# Fitting a nanobody to a DUF5678 domain

This site asks a binder to handle several kinds of chemistry at once: greasy side chains on a helix, the backbone of a strand, an acidic patch and a glycine-rich tail. The target is a DUF5678 domain-containing protein from Planctomycetota, and the binder is a nanobody.

Target sequence: MNMQEFLKNRQQFCPDELAKYAGKFVAWSPDGSRILASDDDEFRLDATIKASGHDPADVLVSFVPYPDEVILGGGGIVE

Starting nanobody: QVQLVESGGGLVQAGGSLRLSCAASGRTRSIIAMAWFRQAPGKEREFVAAVILDVLTYYADSVKGRFTISRDNAKNTVFLQMNSLKPEDTAVYYCAAGRTFYLSPSRSYYAYWGQGTQVTVSS

Predicted starting complex, target first:
Amino acid sequence: MNMQEFLKNRQQFCPDELAKYAGKFVAWSPDGSRILASDDDEFRLDATIKASGHDPADVLVSFVPYPDEVILGGGGIVE
Amino acid sequence: QVQLVESGGGLVQAGGSLRLSCAASGRTRSIIAMAWFRQAPGKEREFVAAVILDVLTYYADSVKGRFTISRDNAKNTVFLQMNSLKPEDTAVYYCAAGRTFYLSPSRSYYAYWGQGTQVTVSS
């Protein structure tokens, strides 16, 4: 897995689309370009990842904060 | 569950170097960011450095050029190389881990914390 390519693609993910997942955990495709699954319970998400044909151990999962909790500088560090 | 364990602290003379390590165990695939914070006696815990995945790094102004954060390729260990140490760097150093791509120097963005390791810099 190329983490530089993953982060590049993740940072290009449409912010309005990502905001639909606010308050949830999301599972990312290996290249960081697509959301494979979401759930408000991180542990329940593993079952969904398995059902989609992926090994949960190989899938990056992140939490999507609400927009008012983040002062954006391109999806990285918030000042 | 994620557990973080720091090591590498100690006593060092001003101008010296230390390398801190933080080993993560448990459900580590949801760790997007790892960070170091520090707390001197009687002060608030303050941000030192962070790394997102093993790619994007960010430093507090007070440590830029002296400290380097890095993360193991396996993504289970983060390091803080501290060079040109000053007495003002004396603190308990805490490892922290976050689950979001959006980070703040605020402690509230980090879900997991270690117990801390003491760094003492003598003049």
């Amino acid at each position: 897995m190329n983490m530089q390519e993953f982060l590049k693609n993740r940072q290009q993910f449409c912010p309005d689309e990502l905001a639909k997942y606010a308050g949830k955990f999301v599972a990312w495709s290996p290249d960081g370009s697509r959301i494979l699954a979401s759930d408000d319970d991180e542990f329940r998400l593993d079952a969904t990842i398995k059902a989609s044909g992926h090994d949960p151990a190989d899938v990056l999962v992140s939490f999507v904060p609400y927009p008012d909790e983040v002062i954006l500088g391109g999806g990285g560090i918030v000042e | 569950q994620v557990q973080l364990v720091e090591s590498g602290g100690g006593l060092v003379q001003a101008g010296g170097s230390l390398r801190l390590s933080c080993a993560a165990s448990g459900r580590t695939r949801s760790i997007i960011a790892m960070a170091w914070f520090r707390q001197a006696p009687g002060k608030e815990r303050e941000f030192v450095a962070a790394v997102i995945l093993d790619v994007l790094t960010y430093y507090a102004d007070s440590v830029k050029g002296r400290f380097t954060i890095s993360r193991d390729n396996a993504k289970n260990t983060v390091f803080l190389q501290m060079n040109s140490l000053k007495p003002e760097d004396t603190a308990v150093y805490y490892c922290a881990a976050g689950r979001t791509f959006y980070l703040s120097p605020s402690r509230s963005y980090y879900a997991y914390w270690g117990q801390g390791t003491q760094v003492t810099v003598s003049s």

Numbering is sequential along each chain, without an antibody scheme. All structures and outcomes here are computed predictions, and no binding has been measured. Each variant is made from and compared with the incumbent, the best design so far, and its substitutions carry forward only if it takes that place.

## 1. S30R/L103N

Binder S30 in CDR1 touches target V61, while L103 in CDR3 forms a backbone hydrogen bond with target G76. Predicted affinity is essentially unchanged. The pose shifts, R30 forms salt bridges with target E42 and D46, and N103 has no steady contact. The gain and loss may cancel.

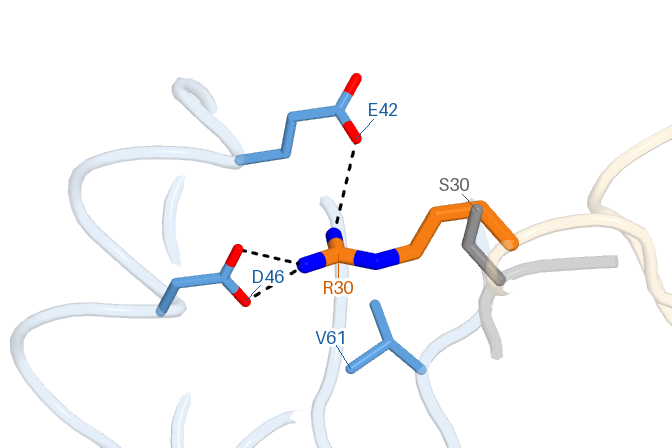
S30R near target E42, D46 and V61, with the old side chain gray, the new one orange and target residues blue. Throughout, dashed lines are the polar contacts of just the one model drawn; the description keeps to bonds found in a majority of the models.

## 2. R99W/F101W

In CDR3, R99 rests against target F25 and hydrogen-bonds to F63, backbone to backbone. Binder F101 nestles among target F6, L7, R10 and S62. The variant is predicted to bind more weakly, with no reliable pose. Either tryptophan may be too bulky.

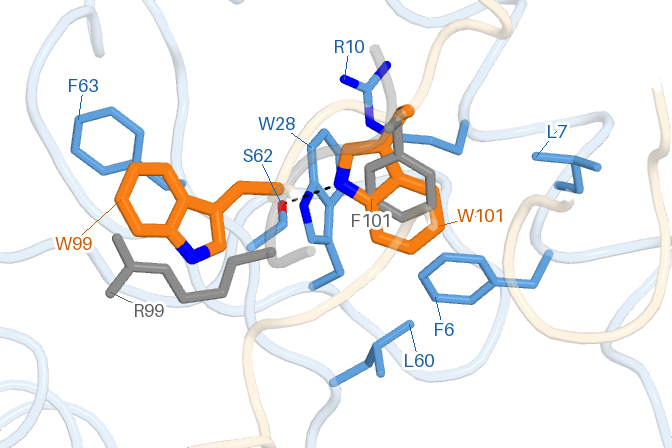
F101W and R99W with target F6, L7, R10, S62 and F63.

## 3. I32E/T100S

I32 in CDR1 contacts target S62, and T100 in CDR3 lies against target F63 and P65. Predicted affinity decreases, and the binder's placement is uncertain. Both substitutions remove nonpolar surface, and glutamate may also bury an unpaired charge.

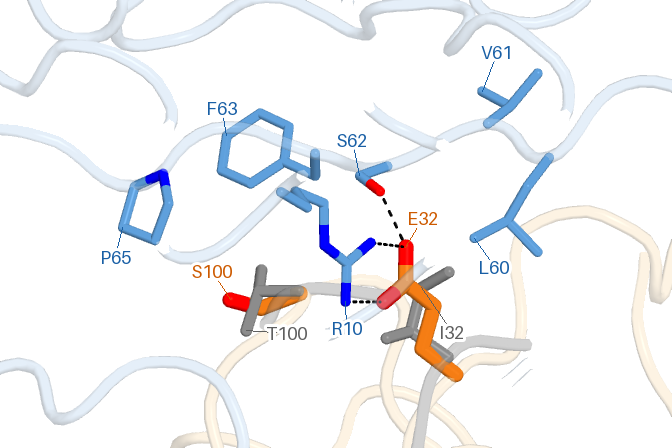
I32E and T100S with target S62, F63 and P65.

## 4. L53A/Y102K

L53 in CDR2 meets target M3, while Y102 in CDR3 covers target P65, V70 and G75. The pair is predicted to weaken binding. No dependable pose emerges, but either substitution could sacrifice hydrophobic contact.

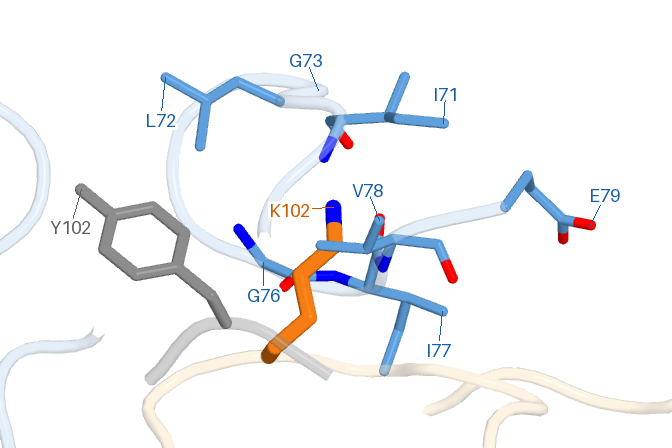
Y102K laid onto the earlier design's pose, near target G76, I77 and V78.

## 5. R27L/Y58F

R27 in CDR1 forms salt bridges with target E42 and D46 and hydrogen-bonds to the E42 backbone. Y58 in CDR2 has no steady contact. Predicted affinity falls, and the pose is unresolved. Leucine cannot pair with acids, a plausible cause, although Y58F may contribute.

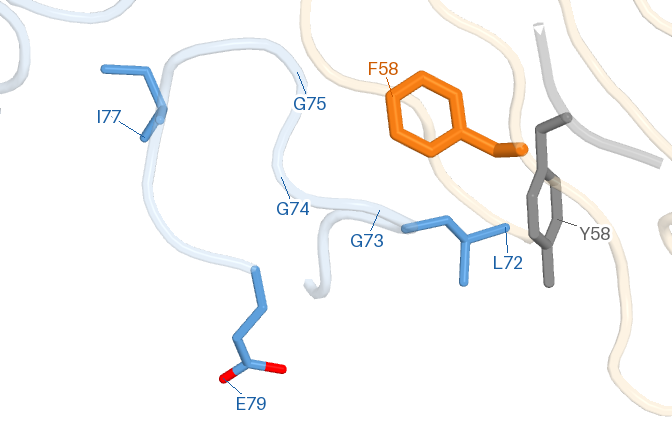
Y58F with target L72, G73, G74 and I77.

## 6. L103F/S104N

Binder L103 has its backbone bond to target G76, while neighboring S104 has no lasting partner. Binding is predicted to stay about the same. Neither new residue engages the target steadily, which suggests that this bond is dispensable.

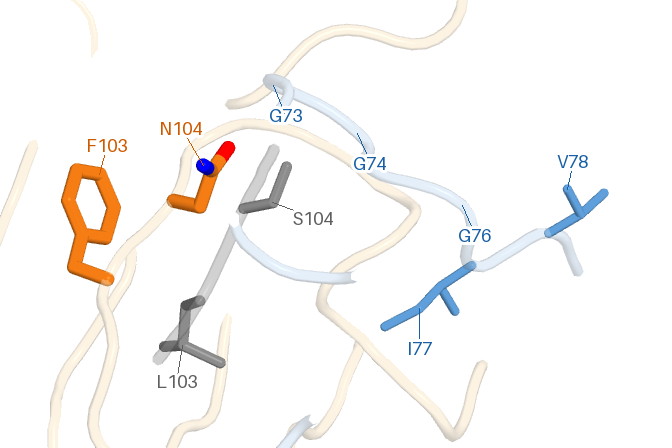
L103F and S104N near target G76, I77 and V78.

## 7. A50V/L103M

A50 in CDR2 makes no steady contact, and binder L103 is again the partner of target G76. Predicted affinity holds level. M103 trades the backbone bond for contact with target I77, and V50 remains uninvolved. Extra contact along the tail seems to buy little.

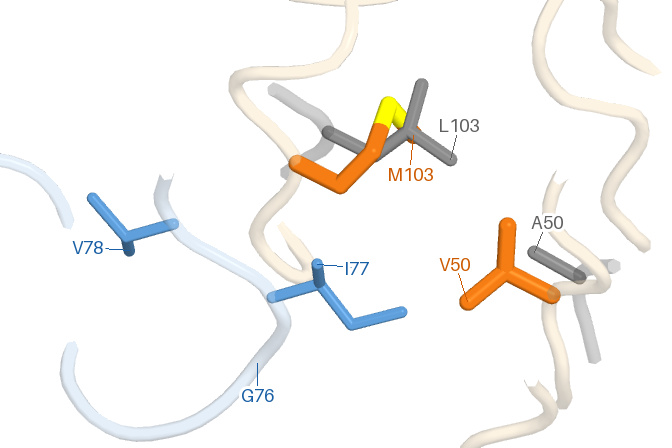
L103M and A50V with target G76, I77 and V78.

## 8. D54I/R99I

D54 in CDR2 grazes target M3, and binder R99 lies against target F25 and F63. The variant is predicted to bind more weakly and cannot be placed reliably. Branched isoleucine may crowd the backbone pairing at 99, or losing aspartate may unsettle CDR2.

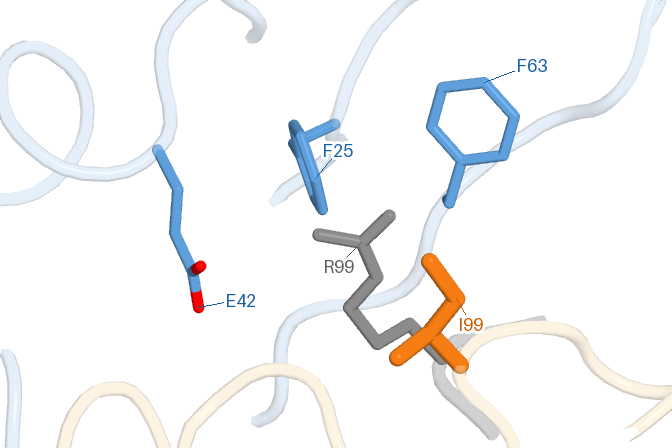
R99I with target F25, E42 and F63.

## 9. L53Y/V55W

Binder L53 touches target M3, and V55, also in CDR2, touches target M3, Q4 and L7. These substitutions are predicted to weaken binding. The pose is uncertain, but the helix face may lack room for large rings.

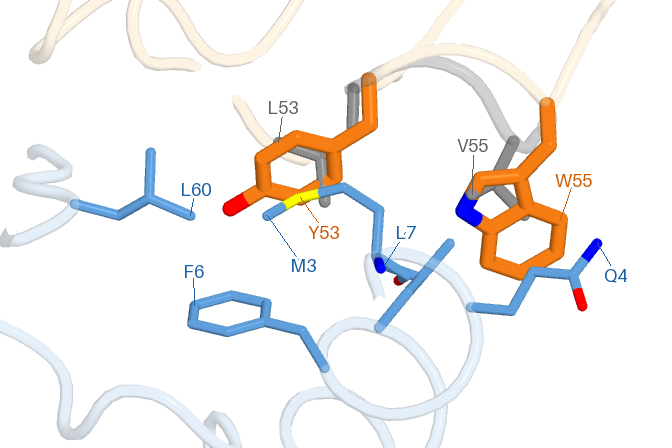
L53Y and V55W laid onto the earlier design's pose, beside target M3, Q4 and L7.

## 10. L56F/Y102H

L56 in CDR2 brushes target L7 and Q11, while binder Y102 covers target P65, V70 and G75. Predicted affinity decreases, without a trustworthy pose. Phenylalanine may crowd the helix, or histidine may suit the nonpolar patch poorly.

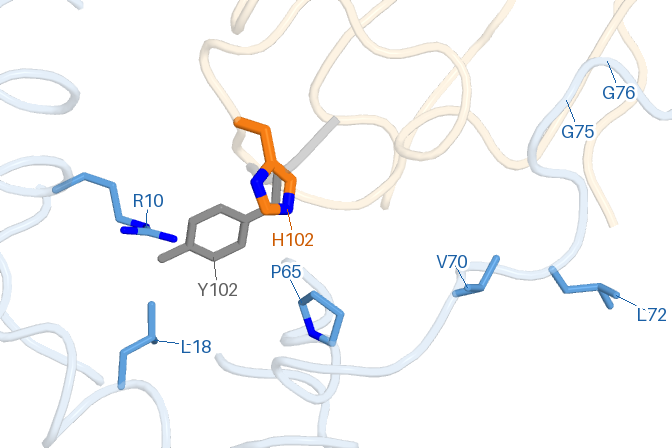
Y102H with target P65, V70 and G75.

## 11. Y58R/Y102R

Binder Y58 has no steady partner, whereas Y102 sits on the patch around target P65. The variant is predicted to bind about as tightly as the incumbent. R58 stays unengaged, and R102 only skims target P65 and the tail, so an aromatic ring at 102 appears unnecessary.

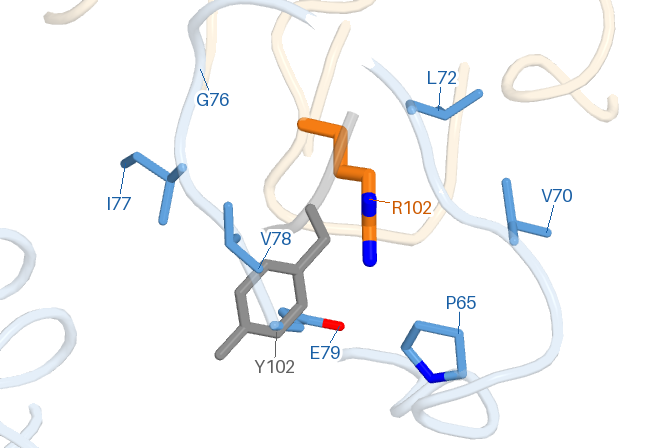
Y102R with target P65, L72, I77, V78 and E79.

## 12. Y102I/S106R

Binder Y102 spans target P65, V70 and G75, while S106, further along CDR3, has no steady contact. Predicted affinity increases, and this variant becomes the incumbent. I102 keeps only P65, R106 finds no partner, and binder L56 gains target I77. A compact hydrophobe may fit better beside the proline, though R106 could act indirectly.

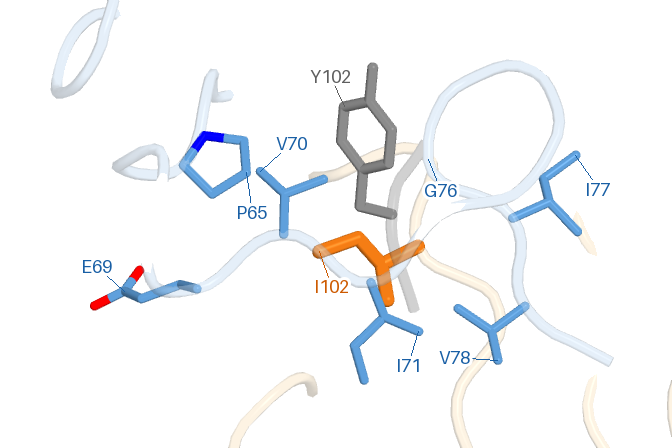
Y102I with target P65, V70 and I77.

## 13. A33T/I102Y

A33 in CDR1 has no steady contact, and binder I102 touches target P65. The pair is predicted to weaken binding. T33 makes no contact, while Y102 reaches target P65, V70 and G76, and binder L56 and L103 lose target I77. The ring may displace the tail.

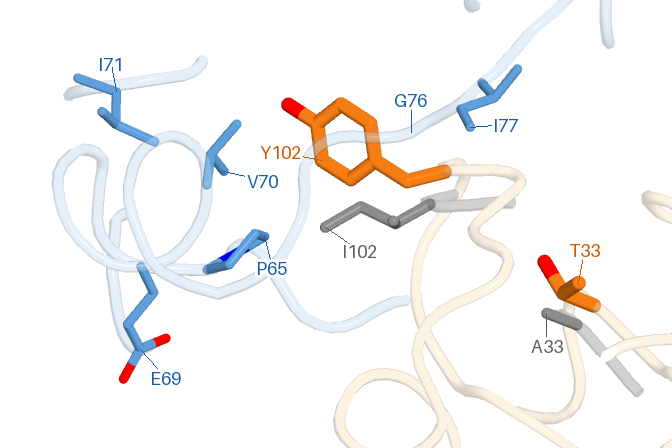
I102Y and A33T with target P65, V70, G76 and I77.

## 14. I52L/R99N

I52 in CDR2 contacts target L7 and I77. Binder R99 leans on target F25 and F63 and pairs with the F63 backbone. The variant is predicted to bind more tightly and becomes the incumbent. L52 keeps L7, N99 keeps only the backbone bond, and binder R29 gains a backbone bond with target V61. A shorter residue at 99 may let the loops settle against the strand, though I52L may also matter.

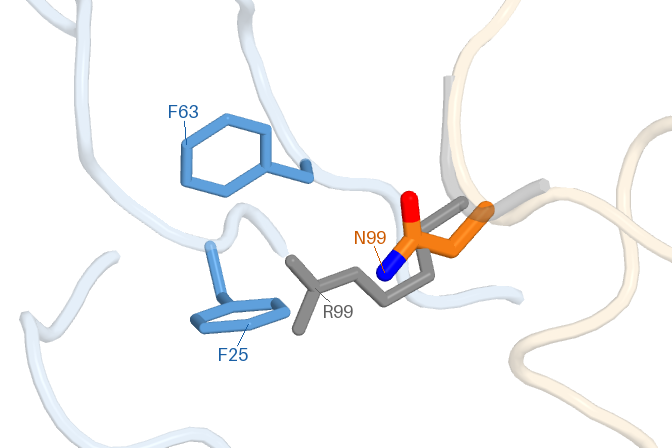
R99N with target F25 and F63.

## 15. A33T/Y109E

Binder A33 remains unengaged, and Y109 in CDR3 hydrogen-bonds to the backbone of target E69. Together the substitutions are predicted to strengthen binding, and both carry forward. T33 has no steady partner and E109 hardly reaches E69, so the contacts do not explain the gain. The help here from a pair containing A33T does make I102Y the likelier cause of the loss in variant 13.

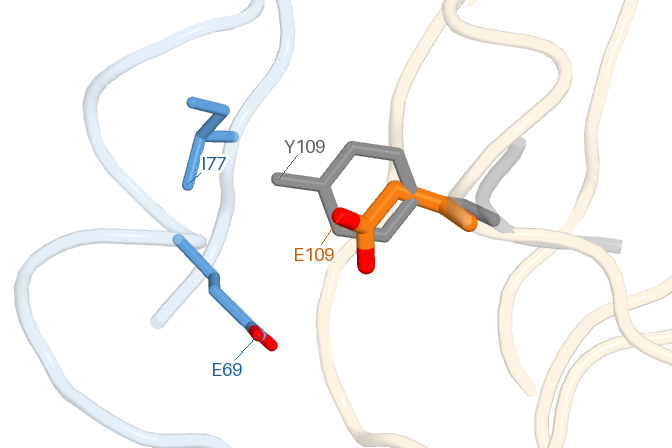
Y109E with target E69 and I77.

## 16. S30Y/N99P

Binder S30 now hydrogen-bonds to target E42 and touches V61, while N99 pairs with the backbone of target F63. Predicted affinity increases, giving a new incumbent. Y30 keeps both partners and adds target F25. P99 rests on target F25 and F63 and retains the backbone bond, presumably through its carbonyl. The two rings probably shield F25 together, and proline may also stiffen CDR3.

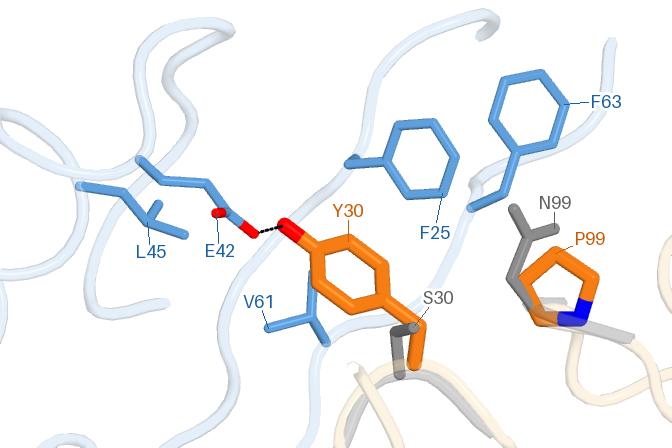
S30Y and N99P with target F25, E42, V61 and F63.

## 17. Y30S/I102Y

Binder Y30 engages target F25, V61 and E42, and I102 touches target P65. Restoring the starting residues is predicted to weaken binding greatly. S30 keeps only V61, binder P99 loses target F25, and Y102 touches target P65 and G76. The cluster around F25 seems to depend on Y30, although the tyrosine at 102 probably adds to the loss.

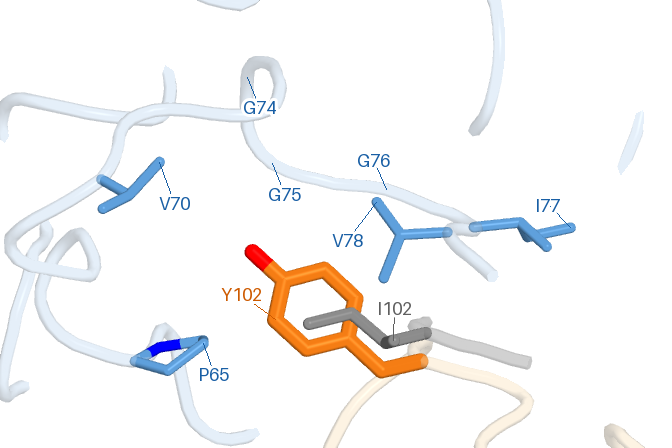
I102Y with target P65, V70 and G76.

## 18. P99L/E109R

Binder P99 lies against target F25 and F63, while E109 now has no steady contact. The variant is predicted to bind more weakly. R109 forms salt bridges with target E69 and E79, but the pose shifts, L99 keeps only the backbone bond, and binder Y30 loses its bond to target E42. Leucine may fit poorly, or the new ion pairs may pull the binder out of position.

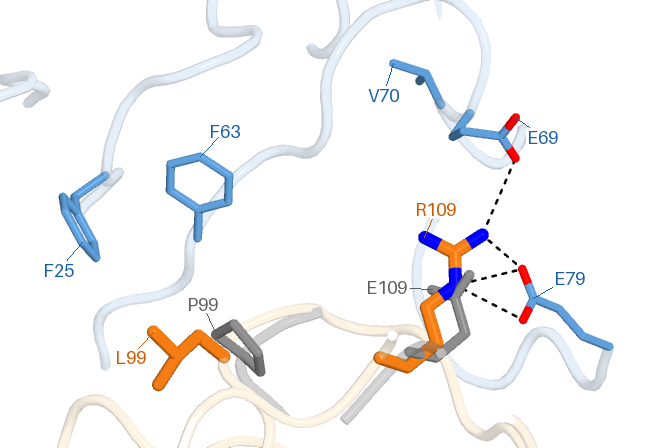
P99L and E109R with target F25, F63, E69 and E79.

## What the target wants

The best design is variant 16, which carries S30Y/A33T/I52L/R99P/Y102I/S106R/Y109E. It has a confidently modelled interface and is predicted to bind far more tightly than the starting nanobody.

Final sequence: QVQLVESGGGLVQAGGSLRLSCAASGRTRYIITMAWFRQAPGKEREFVAAVLLDVLTYYADSVKGRFTISRDNAKNTVFLQMNSLKPEDTAVYYCAAGPTFILSPRRSEYAYWGQGTQVTVSS

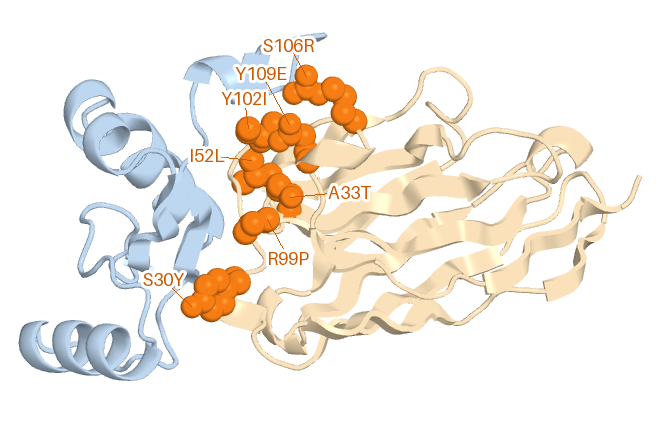
The final complex, with the target pale blue, the binder pale orange and side chains that differ from the start as orange spheres.

Because substitutions came in pairs, preferences at single positions are inferences. At the center, the predictions favor backbone pairing of binder 29 and 99 with target V61 and F63. Around target F25, they favor tyrosine at binder 30 and a compact residue at 99, with proline in the best design. Binder R27 and R29 supply positive charge for the acidic patch of target E42 and D46.

Against the target's first helix, the predictions favor moderate aliphatic side chains at binder 52, 53, 55 and 56, together with F101. Binder I32 and T100 cover the strand, and isoleucine suits 102 beside target P65. Position 103 tolerates varied side chains.

The changes to avoid are larger rings against the helix, bulky hydrophobes at 99, a return to tyrosine at 102, and stripping nonpolar surface or R27 from the interface. New salt bridges are no guarantee, since neither variant that adds them through R30 or R109 increases predicted affinity.